Q: The target is formate dehydrogenase from a Gammaproteobacteria bacterium, with this sequence: MTRPVKMINQIALNMSANGSHDEVALQVAQHLEKFWTGTMKTRVIKQCSIENTEFSLISRKALHYLEAMQKAKPS

The starting minibinder is: MSREELLKKFEKVAEKTVKKVAKHLDISEKEARKLVRKFIKLAEKYPVPEEFLEDLIEAAELGLEDPAYLITYGFILILRIKRSQ

A model of the two together, with the target as the first chain:
């Protein structure tokens, strides 16, 4: 497990009482969008699409939200 | 390594990240130092597990190149403290 994967899982774990799994996943994605570089975000999105077994279920949802955020950006 | 030694190591490494944290967040070095010092003081005040303190140290070490590591683990620390109250 790489450090970025562990970090995402730990954010998700420590936010888990904030609401539903969808609400927590969105909050995790918002943290990554605000504080992580484009390079870091691209790498973890790709890693999850290739092999997601080390990502928690909430973390997988968060990366789906994060990916959607990238695709919605103007080009 | 004792908790005291781990906390001193975290402080030593985390303080080296201040300039990069400032650049990353687009804030002054004074404000970045305040943020980093907040993470240090919170880790000292609240008895987080030693494994998490080792994670904070590693995040600070990685934060010398990419401040997102330390910023994210500082955020996780704040979340853990809020949940314990």
């Amino acid at each position: 497990m790489t450090r970025p994967v562990k970090m995402i899982n730990q954010i998700a774990l420590n936010m888990s009482a904030n609401g539903s799994h969808d609400e927590v996943a969105l909050q995790v994605a918002q943290h990554l969008e605000k504080f992580w570089t484009g390079t870091m975000k691209t790498r973890v999105i790709k890693q999850c699409s290739i092999e997601n077994t080390e990502f928690s279920l909430i973390s997988r949802k968060a990366l789906h939200y994060l990916e959607a955020m990238q695709k919605a950006k103007p080009s | 390594m004792s908790r005291e030694e781990l906390l001193k190591k975290f402080e030593k490494v985390a303080e080296k990240t201040v300039k990069k944290v400032a650049k990353h967040l687009d804030i002054s070095e004074k404000e970045a130092r305040k943020l980093v010092r907040k993470f240090i003081k919170l880790a000292e005040k609240y008895p987080v597990p030693e494994e998490f303190l080792e994670d904070l140290i590693e995040a600070a070490e990685l934060g010398l190149e990419d401040p997102a590591y330390l910023i994210t683990y500082g955020f996780i620390l704040i979340l853990r403290i809020k949940r314990s109250q």

A: All structures and outcomes here are computed rather than measured, with each effect drawn from a comparison of predicted interfaces.

Q: What happens when the binder takes lysine 20 to serine, arginine 37 to glutamate and threonine 72 to serine?

A: The design ranks far worse, and no reliable complex is predicted. Of the three, only Thr72, in helix 4, has steady contacts beforehand, nestling against target Met7, Ile11 and His31 and hydrogen-bonding to His31 and Trp36. Serine lacks its methyl group, which may loosen that fit, but the other substitutions could contribute.

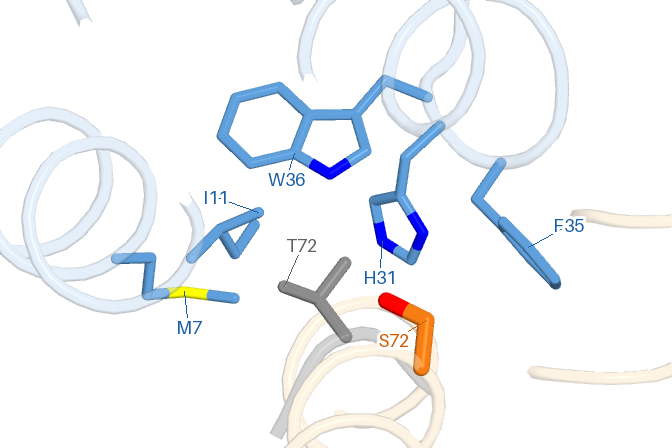
Threonine 72 to serine, with the old side chain gray, the new one orange, and target Met7, Ile11, His31, Phe35 and Trp36 blue. Each close-up shows one of several predicted models, with close polar atoms joined by dashes; only those that persist from model to model count as bonds in the text.

Q: What about phenylalanine 75 to glycine, also in helix 4?

A: It ranks much worse. The binder's ring rests against target Met15 and His31, whereas glycine makes no lasting contact. Binder Ile76 newly reaches target Asn14, but that apparently cannot replace the lost nonpolar surface.

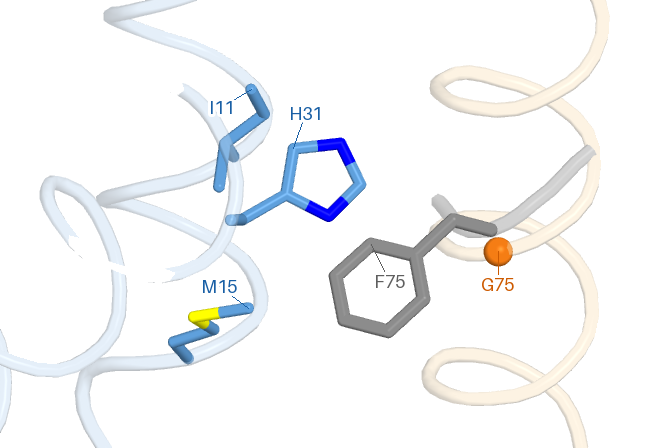
Phenylalanine 75 to glycine, beside target Ile11, Met15 and His31.

Q: And aspartate 55 to tyrosine, tyrosine 73 to leucine and phenylalanine 75 to leucine together?

A: That combination ranks far worse, with no dependable placement on the target. It removes the charge that pairs binder Asp55 with target Arg3 and Lys6, the Tyr73 hydroxyl that bonds to target Arg3 and Gln10, and the binder's Phe75 ring. Their effects cannot be separated here.

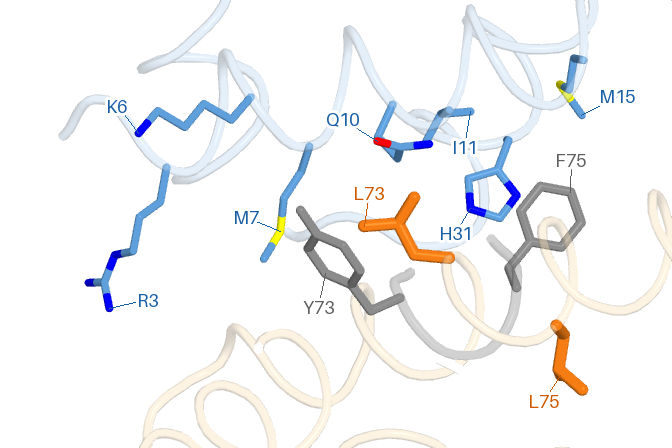
Tyrosine 73 to leucine and phenylalanine 75 to leucine, with target residues including Arg3, Gln10, Met15 and His31.

Q: How does aspartate 55 to asparagine fare alone?

A: It ranks much worse, and the complex becomes uncertain. From helix 3, binder Asp55 forms salt bridges with target Arg3 and Lys6 and a hydrogen bond with Gln10. Asparagine is similar in size but neutral, which suggests that the negative charge matters.

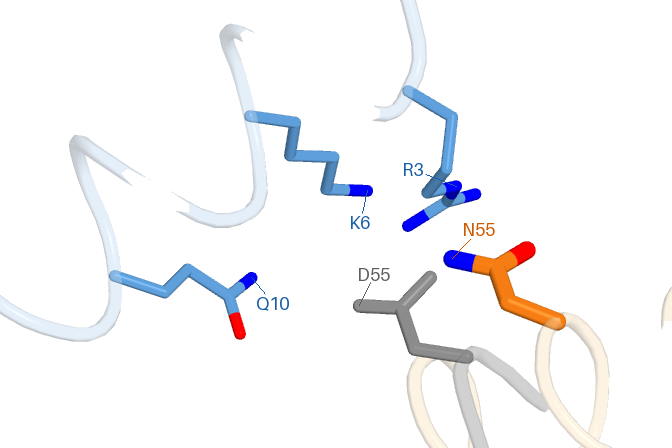
Aspartate 55 to asparagine, overlaid on the earlier design's pose, with target Arg3, Lys6 and Gln10.

Q: What comes of histidine 24 to phenylalanine, arginine 80 to histidine and arginine 83 to aspartate?

A: The result ranks far worse and has no trustworthy docked structure. Originally, binder His24 in helix 1 hydrogen-bonds to the backbone of target Phe35, which phenylalanine's side chain cannot do. Binder Arg83 lies against target Asn14, and Arg80 grazes it. Any of the three substitutions could be responsible.

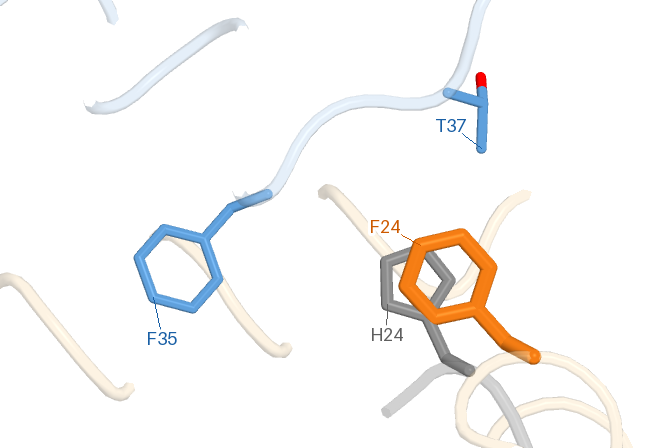
Histidine 24 to phenylalanine, near target Phe35 and Thr37.

Q: What does glutamate 58 to tyrosine do in helix 3?

A: It makes the design rank much worse, leaving the binder's placement unresolved. Binder Glu58 lies along target Arg3 and forms a salt bridge with it. A bulky, neutral ring cannot keep that charge pairing, a likely reason for the drop.

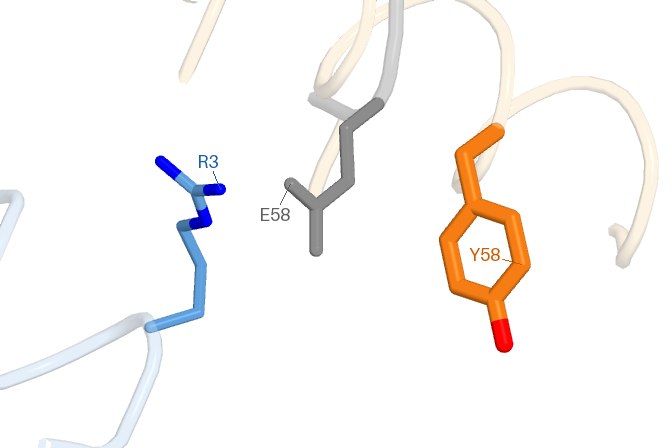
Glutamate 58 to tyrosine, overlaid on the earlier design's pose, with target Arg3.

Q: Suppose the substitutions are aspartate 66 to glutamate, alanine 68 to proline and arginine 83 to lysine?

A: Together they rank far worse. Beforehand, the binder's loop residue Asp66 skims target Thr37 and Met40, its Ala68 sits against target Trp36 and Met40, and its Arg83 meets target Asn14. The new complex is too uncertain to show which substitution does the damage.

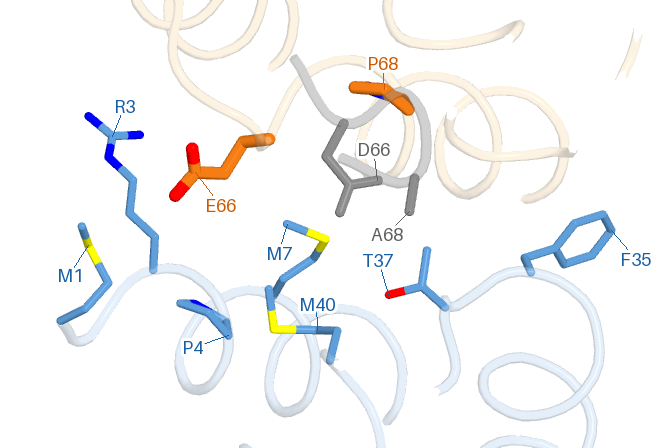
Alanine 68 to proline and aspartate 66 to glutamate, with target residues including Phe35, Thr37 and Met40.

Q: How about phenylalanine 52 to leucine, aspartate 55 to asparagine and aspartate 66 to leucine?

A: This also ranks much worse. Binder Asn55 only brushes target Gln10, and both of the aspartate's salt bridges are gone. Binder positions 52 and 66 lose their faint contacts, while target Asn14 trades binder Arg83 for Ile76. The asparagine could be explanation enough, given its effect alone.

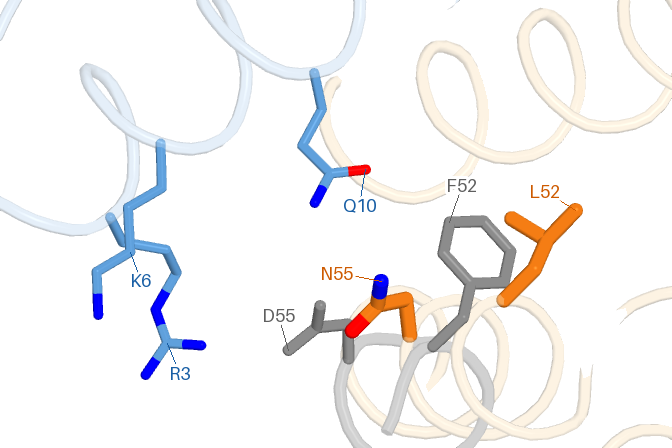
Aspartate 55 to asparagine and phenylalanine 52 to leucine, with target Arg3, Lys6 and Gln10.

Q: Within helix 4, what of threonine 72 to leucine, tyrosine 73 to serine and leucine 79 to phenylalanine?

A: The design ranks far worse, without a credible arrangement of the two chains. Leucine cannot make threonine's hydrogen bonds to target His31 and Trp36, and phenylalanine may crowd the spot where binder Leu79 meets target Asn14 and Met15. Neither effect is isolated from that of the serine.

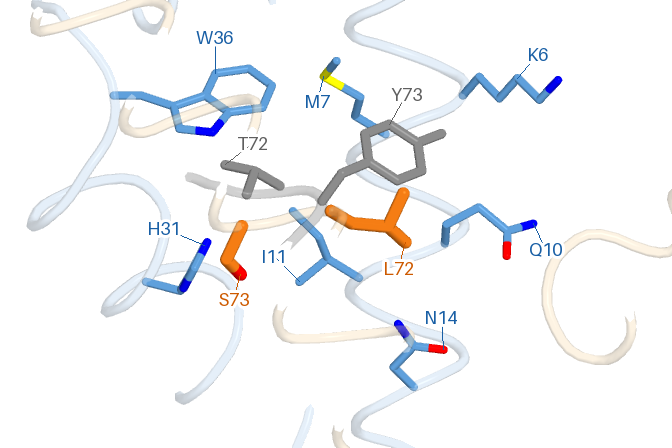
Threonine 72 to leucine and tyrosine 73 to serine, with target residues including Met7, Gln10, His31 and Trp36.

Q: And tyrosine 73 to phenylalanine by itself?

A: It ranks much worse. The ring still lies against target Met7 and Gln10, but the hydrogen bonds to Arg3 and Gln10 vanish, while binder Ile76 picks up target Asn14. Possibly a large ring suits this partly polar spot poorly unless it brings a hydroxyl.

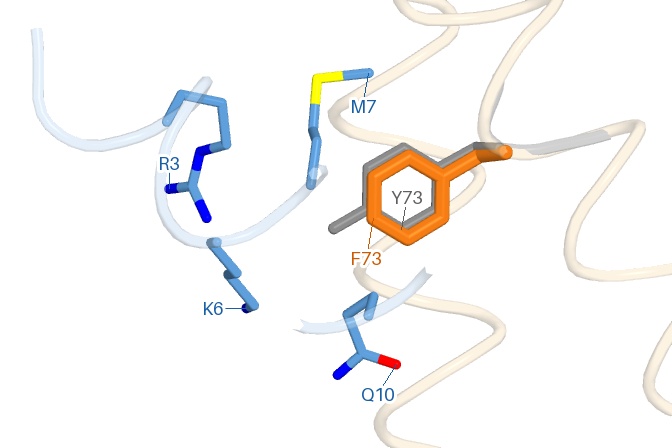
Tyrosine 73 to phenylalanine, with target Arg3, Lys6, Met7 and Gln10.

Q: Where does leucine 64 to glutamate, in helix 3, leave things?

A: It ranks about the same, so the starting design remains the parent sequence. Neither side chain holds a contact with the target. Elsewhere, binder Glu51 gains a salt bridge to target Lys6 and binder Tyr73 settles against target Arg3, without evident benefit.

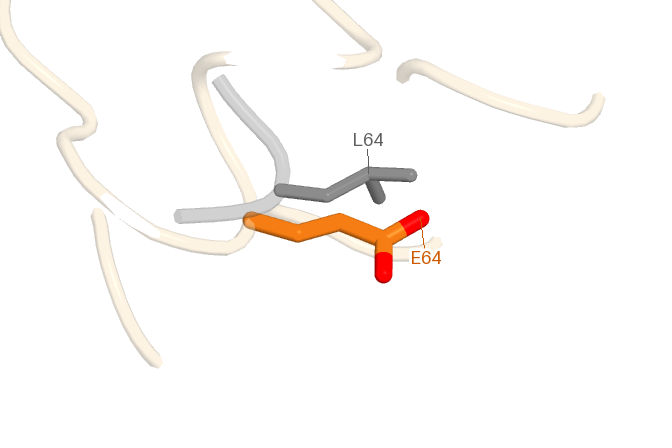
Leucine 64 to glutamate, with no target residue close enough to draw.

Q: What is the effect of phenylalanine 75 to proline?

A: That ranks far worse, and no convincing complex emerges. As with glycine, the ring that covers target Met15 and His31 is gone. Proline also lacks a backbone amide hydrogen, so it may distort the middle of helix 4.

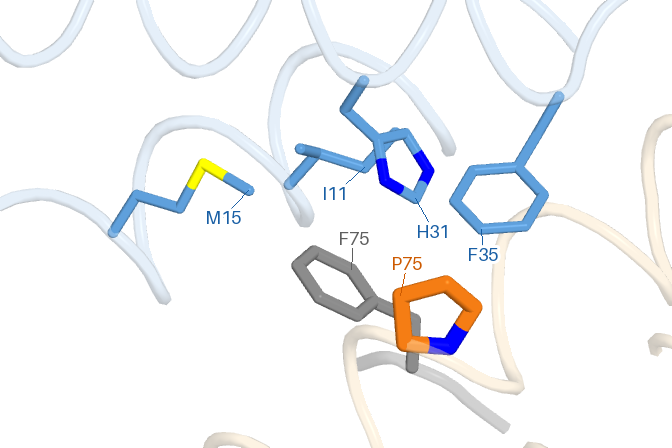
Phenylalanine 75 to proline, with target Ile11, Met15, His31 and Phe35.

Q: And alanine 68 to proline alone?

A: It ranks far better and becomes the parent sequence. Binder Pro68 keeps alanine's contacts with target Trp36 and Met40 and adds Phe35, while binder Tyr73 gains packing against target Arg3. The ring probably fills this nonpolar patch more fully, and it sits at the start of helix 4, where proline is generally well tolerated. The earlier triple substitution concealed this benefit.

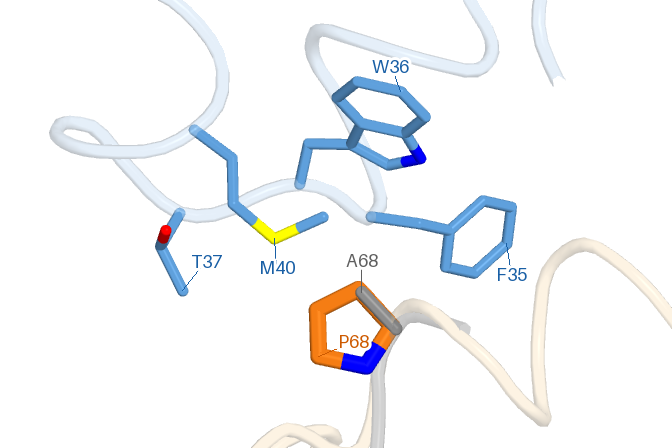
Alanine 68 to proline, with target Phe35, Trp36, Thr37 and Met40.

Q: On that parent sequence, what does arginine 83 to lysine do?

A: The ranking hardly moves, and the substitution is not kept. In this parent, binder Arg83 both touches and hydrogen-bonds to target Asn14. Lysine, also long and positive, retains only the packing, so that bond seems dispensable.

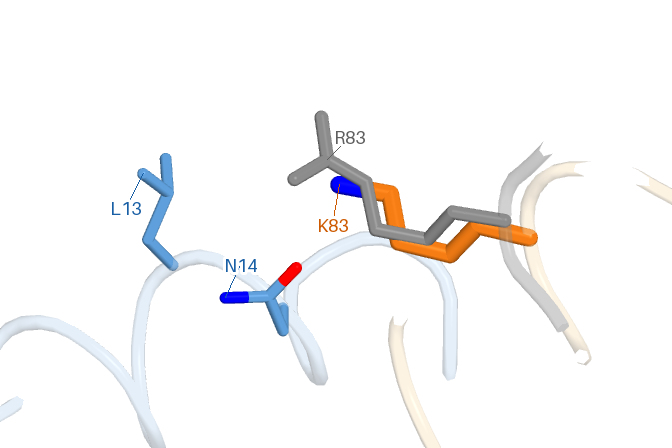
Arginine 83 to lysine, beside target Leu13 and Asn14.

Q: What about lysine 9 to arginine, in helix 1?

A: It ranks roughly level with the parent sequence, which stays. The charge is conserved, and neither side chain consistently reaches the target.

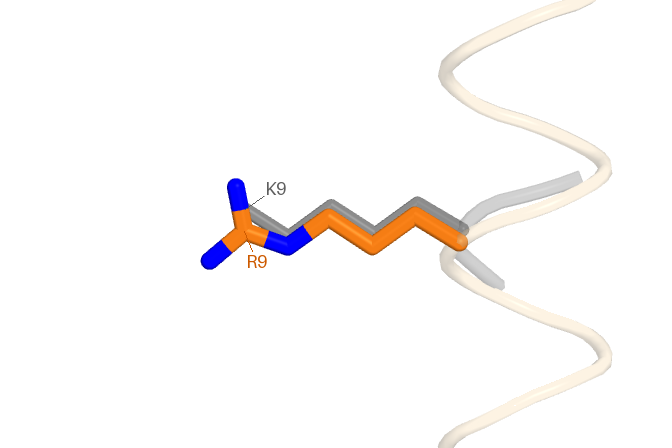
Lysine 9 to arginine, with no target residue near enough to show.

Q: How does aspartate 66 to glutamate do as a single substitution?

A: It ranks much worse. Neither version of this loop residue steadily touches the target here, yet binder Tyr69 and Tyr73 lose their packing against target Arg3, and Tyr73 loses its hydrogen bond to target Gln10. The longer side chain may shift the entry into helix 4, though direct contacts do not explain the result.

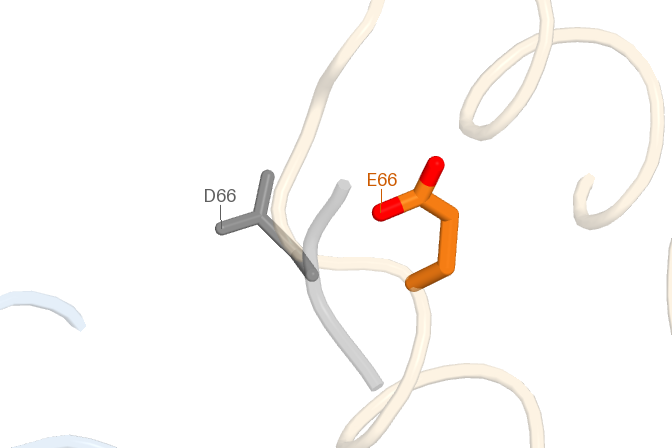
Aspartate 66 to glutamate, with no target residue within drawing range.

Q: What follows from alanine 59 to serine, arginine 80 to glutamine and arginine 83 to lysine?

A: The design ranks far worse and cannot be placed reliably. In the parent sequence, both binder arginines touch target Asn14, Arg80 only lightly, while binder Ala59 in helix 3 has no stable target contact. Those contacts leave the size of the drop unexplained.

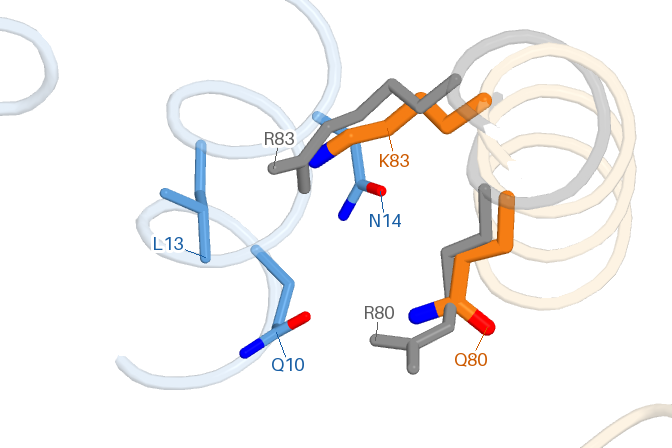
Arginine 83 to lysine and arginine 80 to glutamine, with target Gln10, Leu13 and Asn14.

Q: And lysine 20 to serine with arginine 80 to glutamine and arginine 83 to lysine?

A: This set ranks about the same as the parent sequence and is not carried forward. Binder Gln80 still grazes target Asn14, Lys83 rests against it, and position 20 stays out of steady contact. Since the shared pair is tolerated here, suspicion in the previous design falls on alanine 59 to serine, perhaps through the binder's own folding.

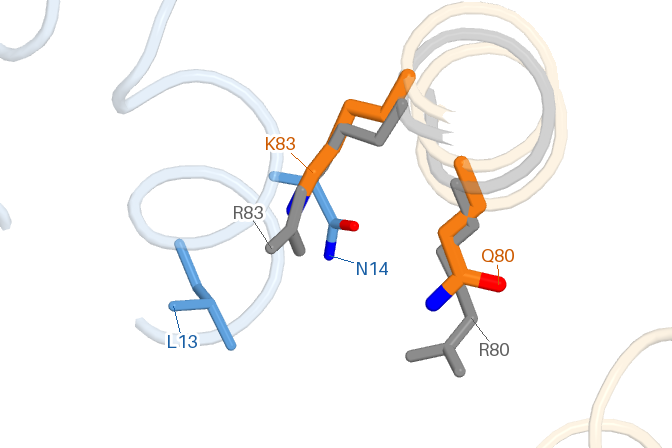
Arginine 83 to lysine and arginine 80 to glutamine, with target Leu13 and Asn14.

Q: What happens with isoleucine 57 to valine, tyrosine 73 to alanine and arginine 83 to lysine?

A: The design ranks better, and all three enter the parent sequence. Binder Ala73 gives up tyrosine's hydrogen bonds and packing, only brushing target Met7. Meanwhile, binder Asp55 and Leu62 close against target Arg3, and Asp55 gains a hydrogen bond to target Gln10 relative to the parent. Binder Lys83 bonds to the backbone of target Leu13 instead of contacting Asn14, and position 57 has no steady target contact either way.

Removing the ring may let helix 3 engage more closely, which phenylalanine would not allow, but no single substitution can take the credit.

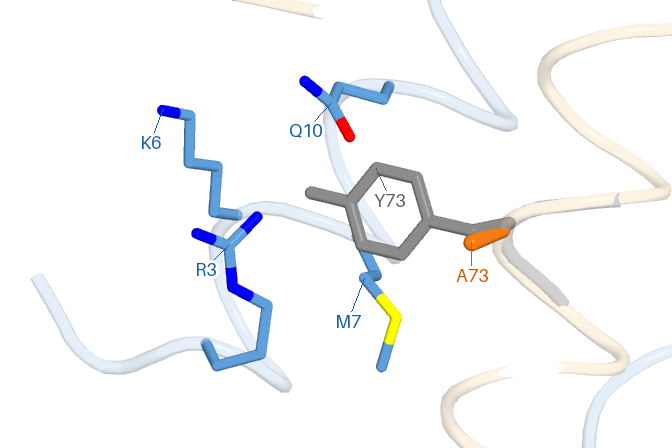
Tyrosine 73 to alanine, with target Arg3, Lys6, Met7 and Gln10.

Q: Which design ranks best overall?

A: It combines isoleucine 57 to valine, alanine 68 to proline, tyrosine 73 to alanine and arginine 83 to lysine. It ranks far better than the start, and its interface is predicted with confidence. Its sequence is: MSREELLKKFEKVAEKTVKKVAKHLDISEKEARKLVRKFIKLAEKYPVPEEFLEDLVEAAELGLEDPPYLITAGFILILRIKKSQ

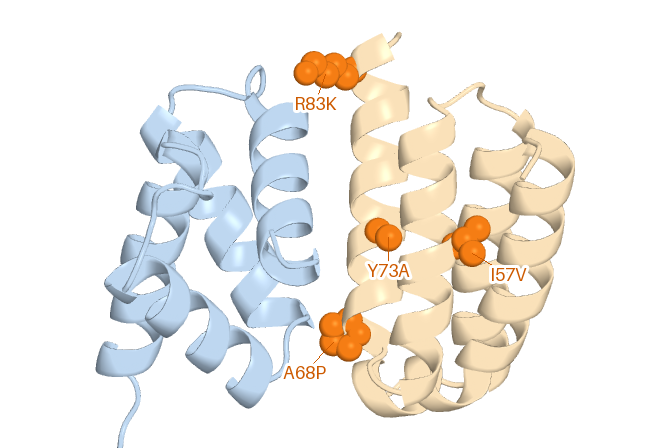
The whole final complex, with the target pale blue, the binder pale orange and side chains that differ from the start as orange spheres.

Q: What does this target want from a binder?

A: The predictions favor acidic side chains on helix 3 facing target Arg3 and Lys6. Binder Asp55 and Glu58 appear central, with Glu51 adding a salt bridge.

They also favor a largely nonpolar face on helix 4. Binder Pro68 fits against target Phe35, Trp36 and Met40, while binder Tyr69, Phe75, Ile76 and Leu79 cover the target helix bearing Met7, Ile11 and Met15. Among them, the small, polar Thr72 hydrogen-bonds to target His31 and Trp36. Binder Leu25 and Ile71 pack against target Phe35, whose backbone bonds to binder His24. Position 73 can be alanine, at least in the final combination, and position 83 accepts lysine or arginine.

The predictions disfavor removing the binder's charge at 55 or 58, placing glycine or proline at 75, using phenylalanine at 73, and lengthening Asp66 to glutamate, even though that loop residue scarcely meets the target.